# Fitting a nanobody to phosphopantothenoylcysteine decarboxylase

How can one binder satisfy acidic side chains, exposed backbone and greasy surfaces side by side? Charges and polar groups need partners when they lose their water, while hydrocarbon needs a close fit. This site on phosphopantothenoylcysteine decarboxylase, from Pentapetalae, posed both problems. All structures and outcomes here were computed, and none was checked by experiment.

Target sequence: MASAETAGTERGLLPTNGAPRKPRILLAASGSVAAIKFANLCHCFSEWAEVKAVATKASLHFIDRASLPRDVVLYTDEDEWSSWSKIGDSVLHIELRRWADIMIIAPLSANTLGKIAGGLCDNLLTCIVRAWDYTKPLFVAPAMNTFMWNNPFTERHLMTVDELGISLIPPVSKRLACGDYGNGAMAEPSHIYSTVRLFYESRVQAGSSNF

Starting nanobody: QVQLQESGGGLVAAGGSLRLSCAASGNTSSIRRMGWYRQAPGKERELVASINRGGVTRYADSVKGRFTISRDNAKNTVYLAMASLKPEDTAVYYCAAAVSILKGVVDFFPESYDYWGQGTQVTVSS

Computed backbone of the complex, before any changes:
Amino acid sequence: MASAETAGTERGLLPTNGAPRKPRILLAASGSVAAIKFANLCHCFSEWAEVKAVATKASLHFIDRASLPRDVVLYTDEDEWSSWSKIGDSVLHIELRRWADIMIIAPLSANTLGKIAGGLCDNLLTCIVRAWDYTKPLFVAPAMNTFMWNNPFTERHLMTVDELGISLIPPVSKRLACGDYGNGAMAEPSHIYSTVRLFYESRVQAGSSNF
Amino acid sequence: QVQLQESGGGLVAAGGSLRLSCAASGNTSSIRRMGWYRQAPGKERELVASINRGGVTRYADSVKGRFTISRDNAKNTVYLAMASLKPEDTAVYYCAAAVSILKGVVDFFPESYDYWGQGTQVTVSS
Repeated sequence: MASAETAGTERGLLPTNGAPRKPRILLAASGSVAAIKFANLCHCFSEWAEVKAVATKASLHFIDRASLPRDVVLYTDEDEWSSWSKIGDSVLHIELRRWADIMIIAPLSANTLGKIAGGLCDNLLTCIVRAWDYTKPLFVAPAMNTFMWNNPFTERHLMTVDELGISLIPPVSKRLACGDYGNGAMAEPSHIYSTVRLFYESRVQAGSSNF
Repeated sequence: QVQLQESGGGLVAAGGSLRLSCAASGNTSSIRRMGWYRQAPGKERELVASINRGGVTRYADSVKGRFTISRDNAKNTVYLAMASLKPEDTAVYYCAAAVSILKGVVDFFPESYDYWGQGTQVTVSS
């Protein structure tokens, strides 16, 4: 029976009386100044979920690794190379895609959006996406300046990734001192968190017995 | 401008089947995603199923395995095949279409959709 096997393999999720285990959230950052907010995002999700993080080389300039929650492991491109030495060894991007229930890319830079839309997989983050299991949710929160946001490639790339089943968390409109709205700024971490959590909980509330 | 017209609703006994249709007209080439929502009395409108331009489908867990969404691109029509119907499936069913990629947070939330049909009643008797 599944409960006996679960007792042998799952740590601490059970009871516990059919209480569901914590969701496993893979949070990823690509190269945008909005990655300054990445640690806040990790903190938000750690209250609700088990979190692992991935960062591109460019995003590491903006991430204060010391500010991450203590139990969140941050994976980089270098980790993938160091974890593999010969045929038969584990492949990190495959392990992470298997582990994750939900992947969230926040910030998603214009560059990484273009790579994903083009099917490129030249770093850890894009390899995970290239191998992603689309029966699981994949959310992206774009972050780029207004000129990049308005570029025709941005809409084309967003349409392409939408067709793959990737869900967009659109930029939060920010009112500027002049009264205009800035476009392309990443949604706030609390908004990303609440959106993903509401999505996850609405599936549970749909009445399925095995959420 | 997109116009949506639902059809195929009605009264059916529990365990029965229905097939809903949603015909889209107007600027249909701009549609990125179509979906079915339902609203029972006193409840919020909730996602039933959606299908995007790439053919990716999603289902509410309460209908998965019983309902199938499909699309006929030649007819600009989306179908919802409903099987093993239960009294709790009783609701007004709405067709919705999303055009703007920038508006929707997630295809599960109604605010992600730009156009809505008038709805068709499905009643499942016990």

Numbering runs sequentially along each chain, without an antibody scheme. Residues named here with numbers up to 109 are the binder's, and those from 139 upward are the target's. Each step modified the incumbent, the best design so far.

## CDR2 and its neighbors along the acidic helix

The first step was R33S+R58I+F108N. R33 in CDR1 had formed a salt bridge with target D162, R58 in CDR2 had hydrogen-bonded to the G165 backbone, and F108 in CDR3 had rested on F199. The calculation strongly disfavored the combination. No reliable binding geometry emerged, perhaps because a charge pair, a hydrogen-bond donor and a hydrophobic contact were removed together.

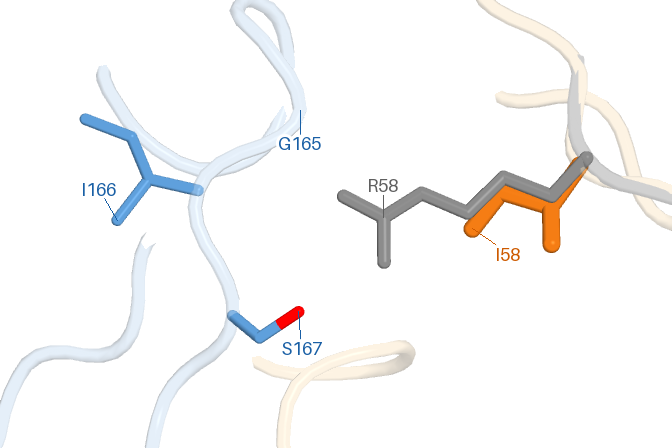
R58I, overlaid on the earlier pose near G165, I166 and S167, with the old side chain gray, the new one orange and target residues blue. Only one of the repeated predictions is pictured each time, with dashes for its possible hydrogen bonds; the text goes by what most predictions agree on, which may be fewer bonds.

G54L added a side chain where CDR2 had only grazed target E163. It underperformed in silico. The leucine packed against E163, but R53 lost its contact there, and both R33 and N52 lost their bonds to D162. The added bulk probably displaced its neighbors.

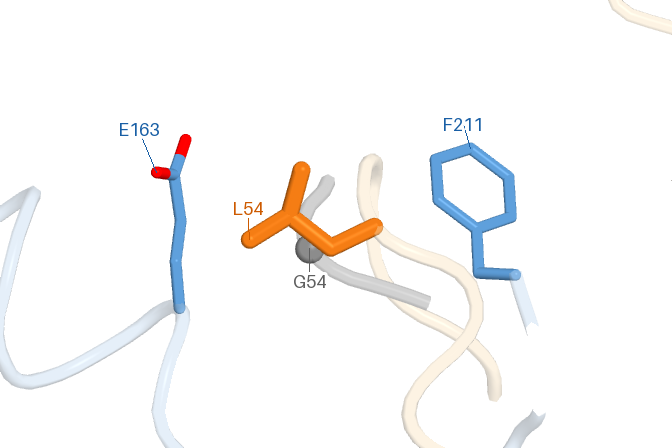
G54L with target E163 and F211.

N52H replaced the CDR2 asparagine that hydrogen-bonded to the backbone of target D162. By the score, it was far inferior. Histidine lay against D162, E163 and G165, and V56 gained contact with L164, but the hydrogen bond was gone. A small, well-aimed amide apparently mattered more than broader packing.

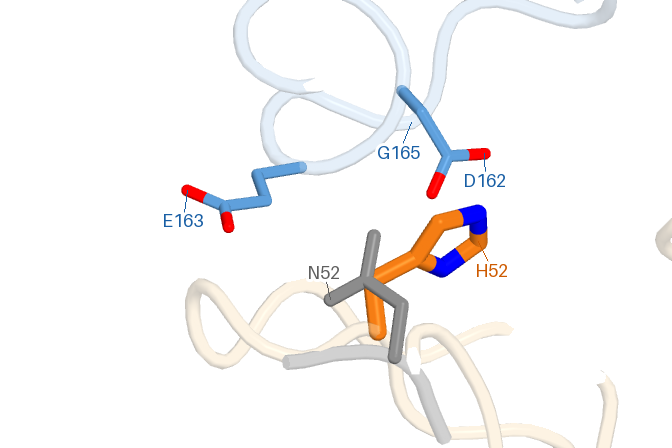
N52H with target D162, E163 and G165.

R33E+R53D+G54Y altered the salt-bridge partner of D162 and two residues touching E163. This variant underperformed badly in silico. It could not be placed on the target with confidence. Two new carboxylates facing an acidic helix were likely repelled, and tyrosine may have added crowding.

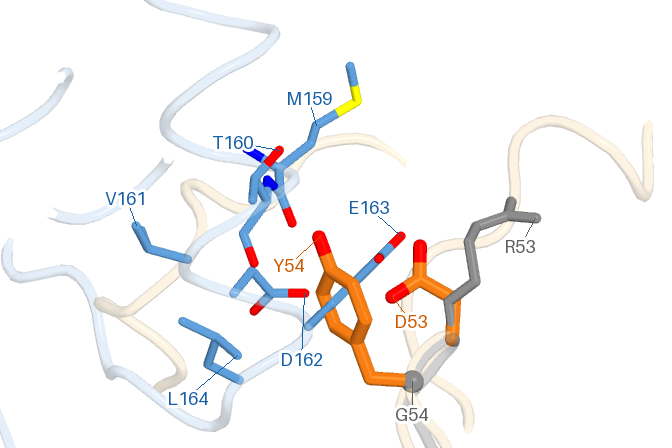
G54Y and R53D, overlaid on the earlier pose beside target residues M159 to L164.

R53N alone exchanged the arginine resting on E163 for a neutral amide. The score was essentially unchanged, and the starting design remained the incumbent. Asparagine also packed against E163, suggesting that position 53 did not need a positive charge.

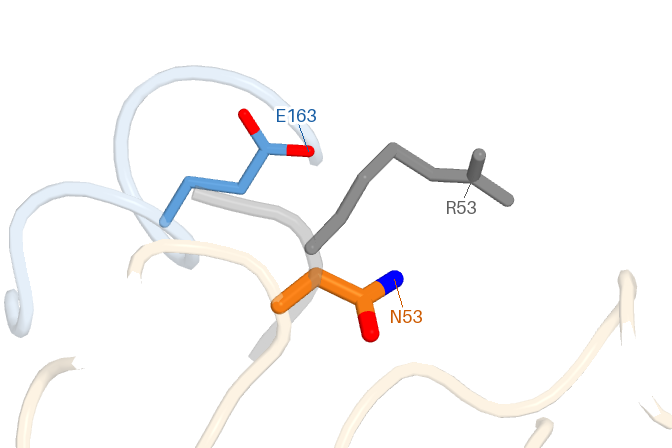
R53N with target E163.

## CDR3, the hydrophobic surfaces and the adjoining CDR2

G54S+R58T+L102I changed the glycine near E163, the arginine bonded to the G165 backbone, and a CDR3 leucine lying on target W149. The result was far inferior by the score. S54 still skimmed E163 and I102 still met W149, but T58 made no lasting contact. The binder shifted, R53 and V56 lost their packing, and framework K64 approached the like-charged target R203. Threonine may have been too short to replace R58, though its effect was not isolated.

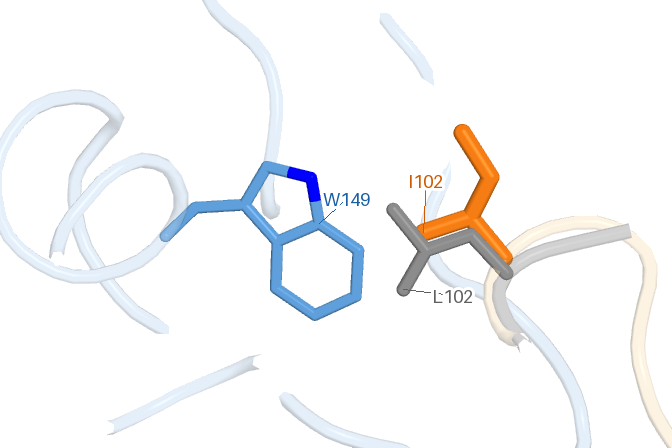
L102I with target W149, the old binder overlaid on the new pose.

Next came I101T+F109Y in CDR3, where I101 had packed against L158 and D162, and F109 against L198. The pair was disfavored by the calculation. T101 hydrogen-bonded to E155 and contacted L158 and M159, while Y109 only brushed T195 and L198. The pose moved, again bringing K64 near R203. The new hydrogen bond seemingly could not offset looser packing and charge repulsion.

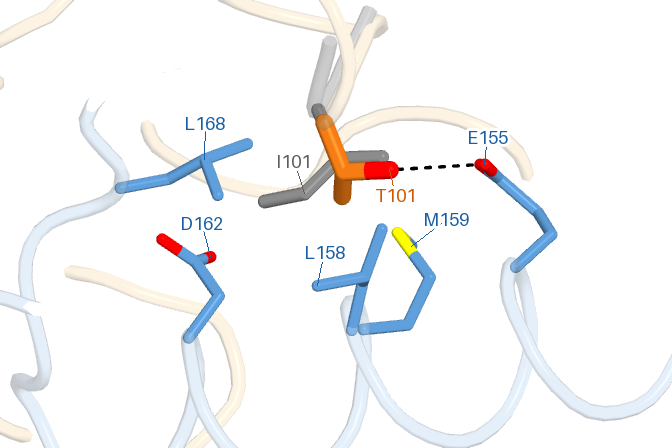
I101T with target E155, L158, M159, D162 and L168.

N52Y+F109I replaced the hydrogen-bond partner of the D162 backbone and the ring on L198. In silico, it fell far short of the incumbent. No dependable pose was found. Losing the asparagine could have sufficed, as with N52H, so the part played by isoleucine remained unknown.

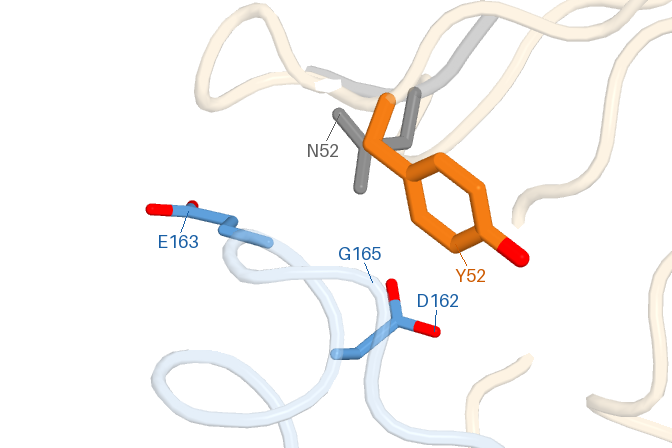
N52Y with target D162, E163 and G165.

V106T+D107T changed a CDR3 valine nestled against target F139 and F199, and an aspartate with no persistent contact. It proved inferior by the score. T106 left both rings and merely grazed L168 and T195, T107 stayed unengaged, and the R33 salt bridge disappeared. Threonine resembles valine in shape, but its hydroxyl probably suited this aromatic patch poorly.

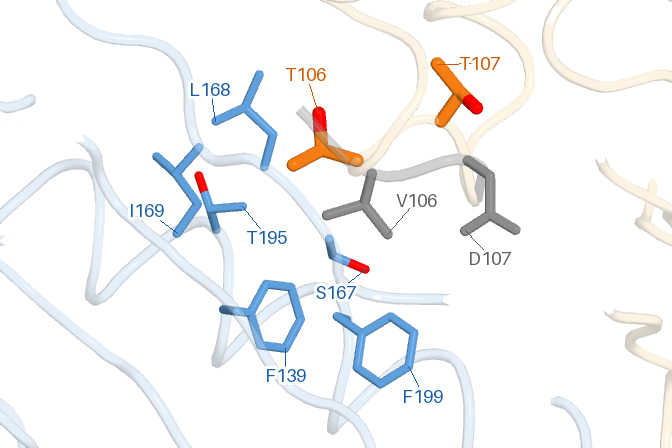
V106T and D107T with target F139, S167, L168, I169, T195 and F199.

L102K+F108L replaced the residues packed against W149 and F199, respectively. The calculation favored this design, which became the incumbent. K102 kept the packing on W149 and added a hydrogen bond to its backbone, plausibly because lysine pairs a hydrocarbon stem with a terminal donor. L108 contacted both L198 and F199, and I101 reached E155. Either substitution, or both, could have produced the gain.

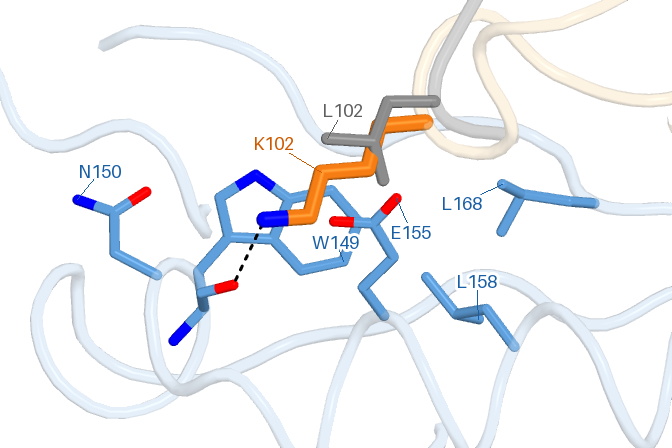
L102K with target W149, N150, E155, L158 and L168.

On that background, N52D+F109T changed the asparagine bonded to the D162 backbone and the phenylalanine now touching T195 and L198. It was heavily disfavored by the calculation. The prediction gave no trustworthy arrangement. Aspartate lacks the amide donor and brings negative charge toward an acidic helix, while threonine offers little hydrophobic surface, so both may have hurt.

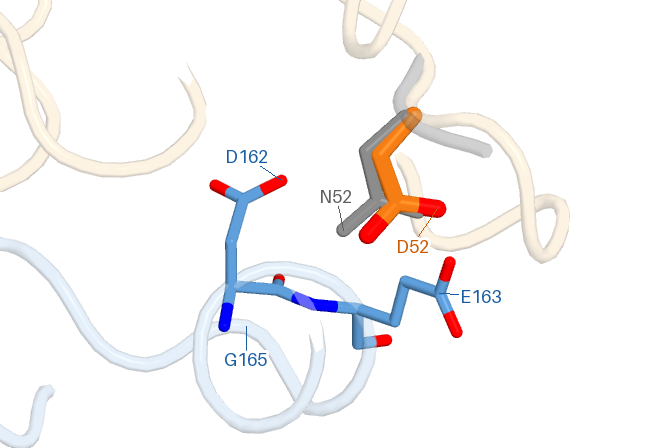
N52D, overlaid on the earlier pose near target D162, E163 and G165.

## Loops beside the target strand and helix

G104A added a methyl group where CDR3 lightly touched target L168 and P170. It outperformed the incumbent in silico and was carried forward. Alanine touched the same residues just as lightly, so contacts did not explain the gain. It may have stiffened the loop in a useful shape.

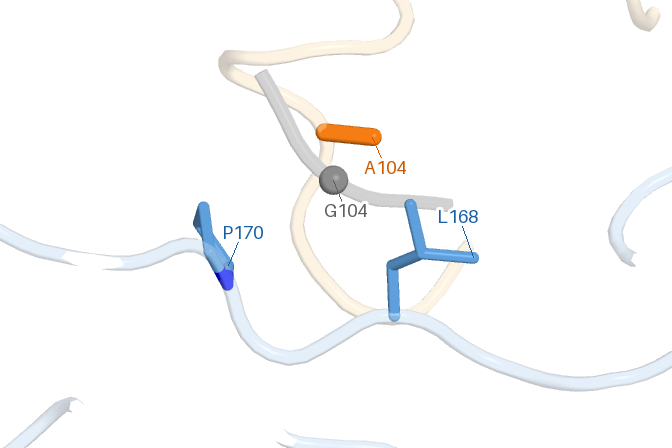
G104A with target L168 and P170.

R53K+S100N+V105S changed an arginine now lying on M159 and E163, a CDR3 serine without stable contacts, and a valine that skimmed L168. Superior by the score, this became the new incumbent. K53 retained the E163 contact and N100 remained unengaged. S105 hydrogen-bonded to the L168 backbone through both its own backbone and its side chain. Pairing with the target strand was the likeliest benefit, although the three substitutions were not separated.

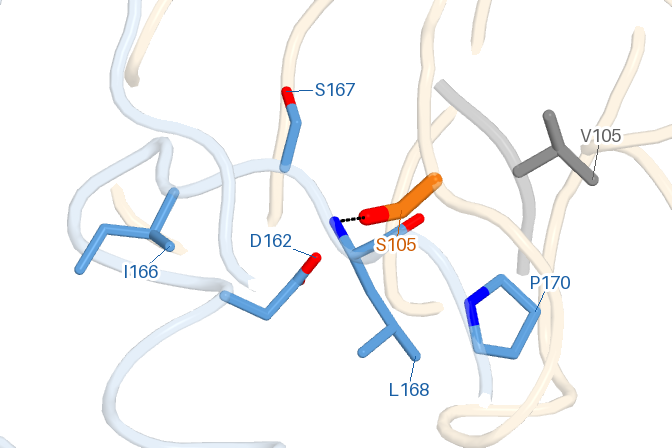
V105S with target D162, I166, S167, L168 and P170.

N52Y+K53Y+S105A then altered the residues bonded to the D162 and L168 backbones, along with the lysine on E163. The variant underperformed by a wide margin in silico. Y52 packed on D162 and G165 without the hydrogen bond, Y53 met E163, and A105 kept only the backbone-to-backbone bond. As the binder shifted, K102 gained L158 and V56 traded G165 for L164, but L47 lost V204 and T57 lost its backbone bond to G207. Extra bulk and missing side-chain hydrogen bonds probably unseated CDR2.

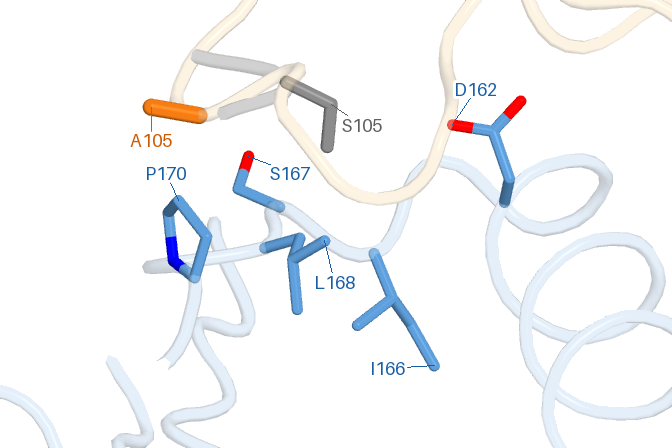
S105A with target D162, I166, S167, L168 and P170.

G55L replaced a CDR2 glycine that had no steady contact with the target. The calculation disfavored it, and the incumbent stood. Leucine found no lasting partner either, leaving the contacts uninformative. The loop may have needed glycine's backbone freedom.

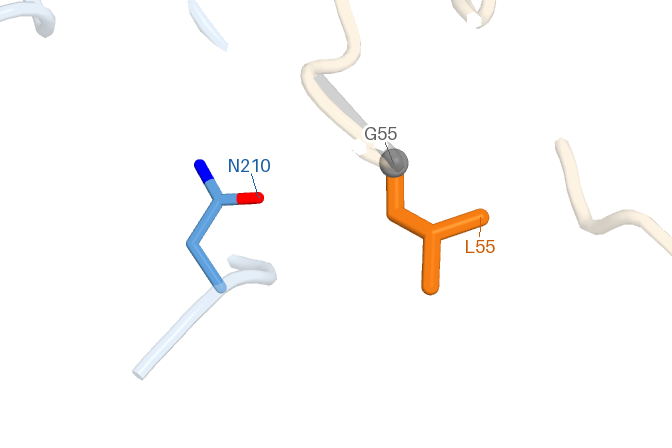
G55L with target N210.

## The interface as a whole

The best design carried R53K+S100N+L102K+G104A+V105S+F108L. It was far superior to the start by the score, and its interface was predicted with confidence.

Final nanobody: QVQLQESGGGLVAAGGSLRLSCAASGNTSSIRRMGWYRQAPGKERELVASINKGGVTRYADSVKGRFTISRDNAKNTVYLAMASLKPEDTAVYYCAAAVNIKKASVDLFPESYDYWGQGTQVTVSS

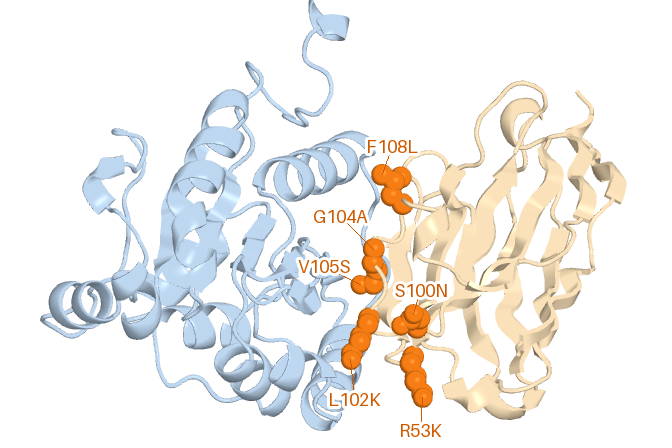
The final complex, with the target pale blue, the binder pale orange and the side chains that differ from the start as orange spheres.

Along the acidic helix, the predictions favor R33 pairing with target D162, N52 bonding to that residue's backbone, and a long donor such as R58 reaching G165. Every design that replaced N52 fared far worse. Position 53 tolerated asparagine and, alongside other substitutions, lysine.

In CDR3, they favor hydrophobic side chains at 101 against L158 and M159, and at 106, 108 and 109 against the patch formed by F139, L198 and F199. They also favor alanine at 104 and, on evidence from combined substitutions, donors that reach target backbone: lysine at 102 for W149 and serine at 105 for L168. In the modelled complex, T57, Y59 and K64 add hydrogen bonds to the target's Q205–G207 loop, and D61 pairs with R203.

The predictions argue against bulk at glycines 54 and 55 and, less cleanly, against acids facing D162 and E163 or polar groups on the hydrophobic patch. Above all, they favor keeping backbone hydrogen bonds over trading them for extra packing.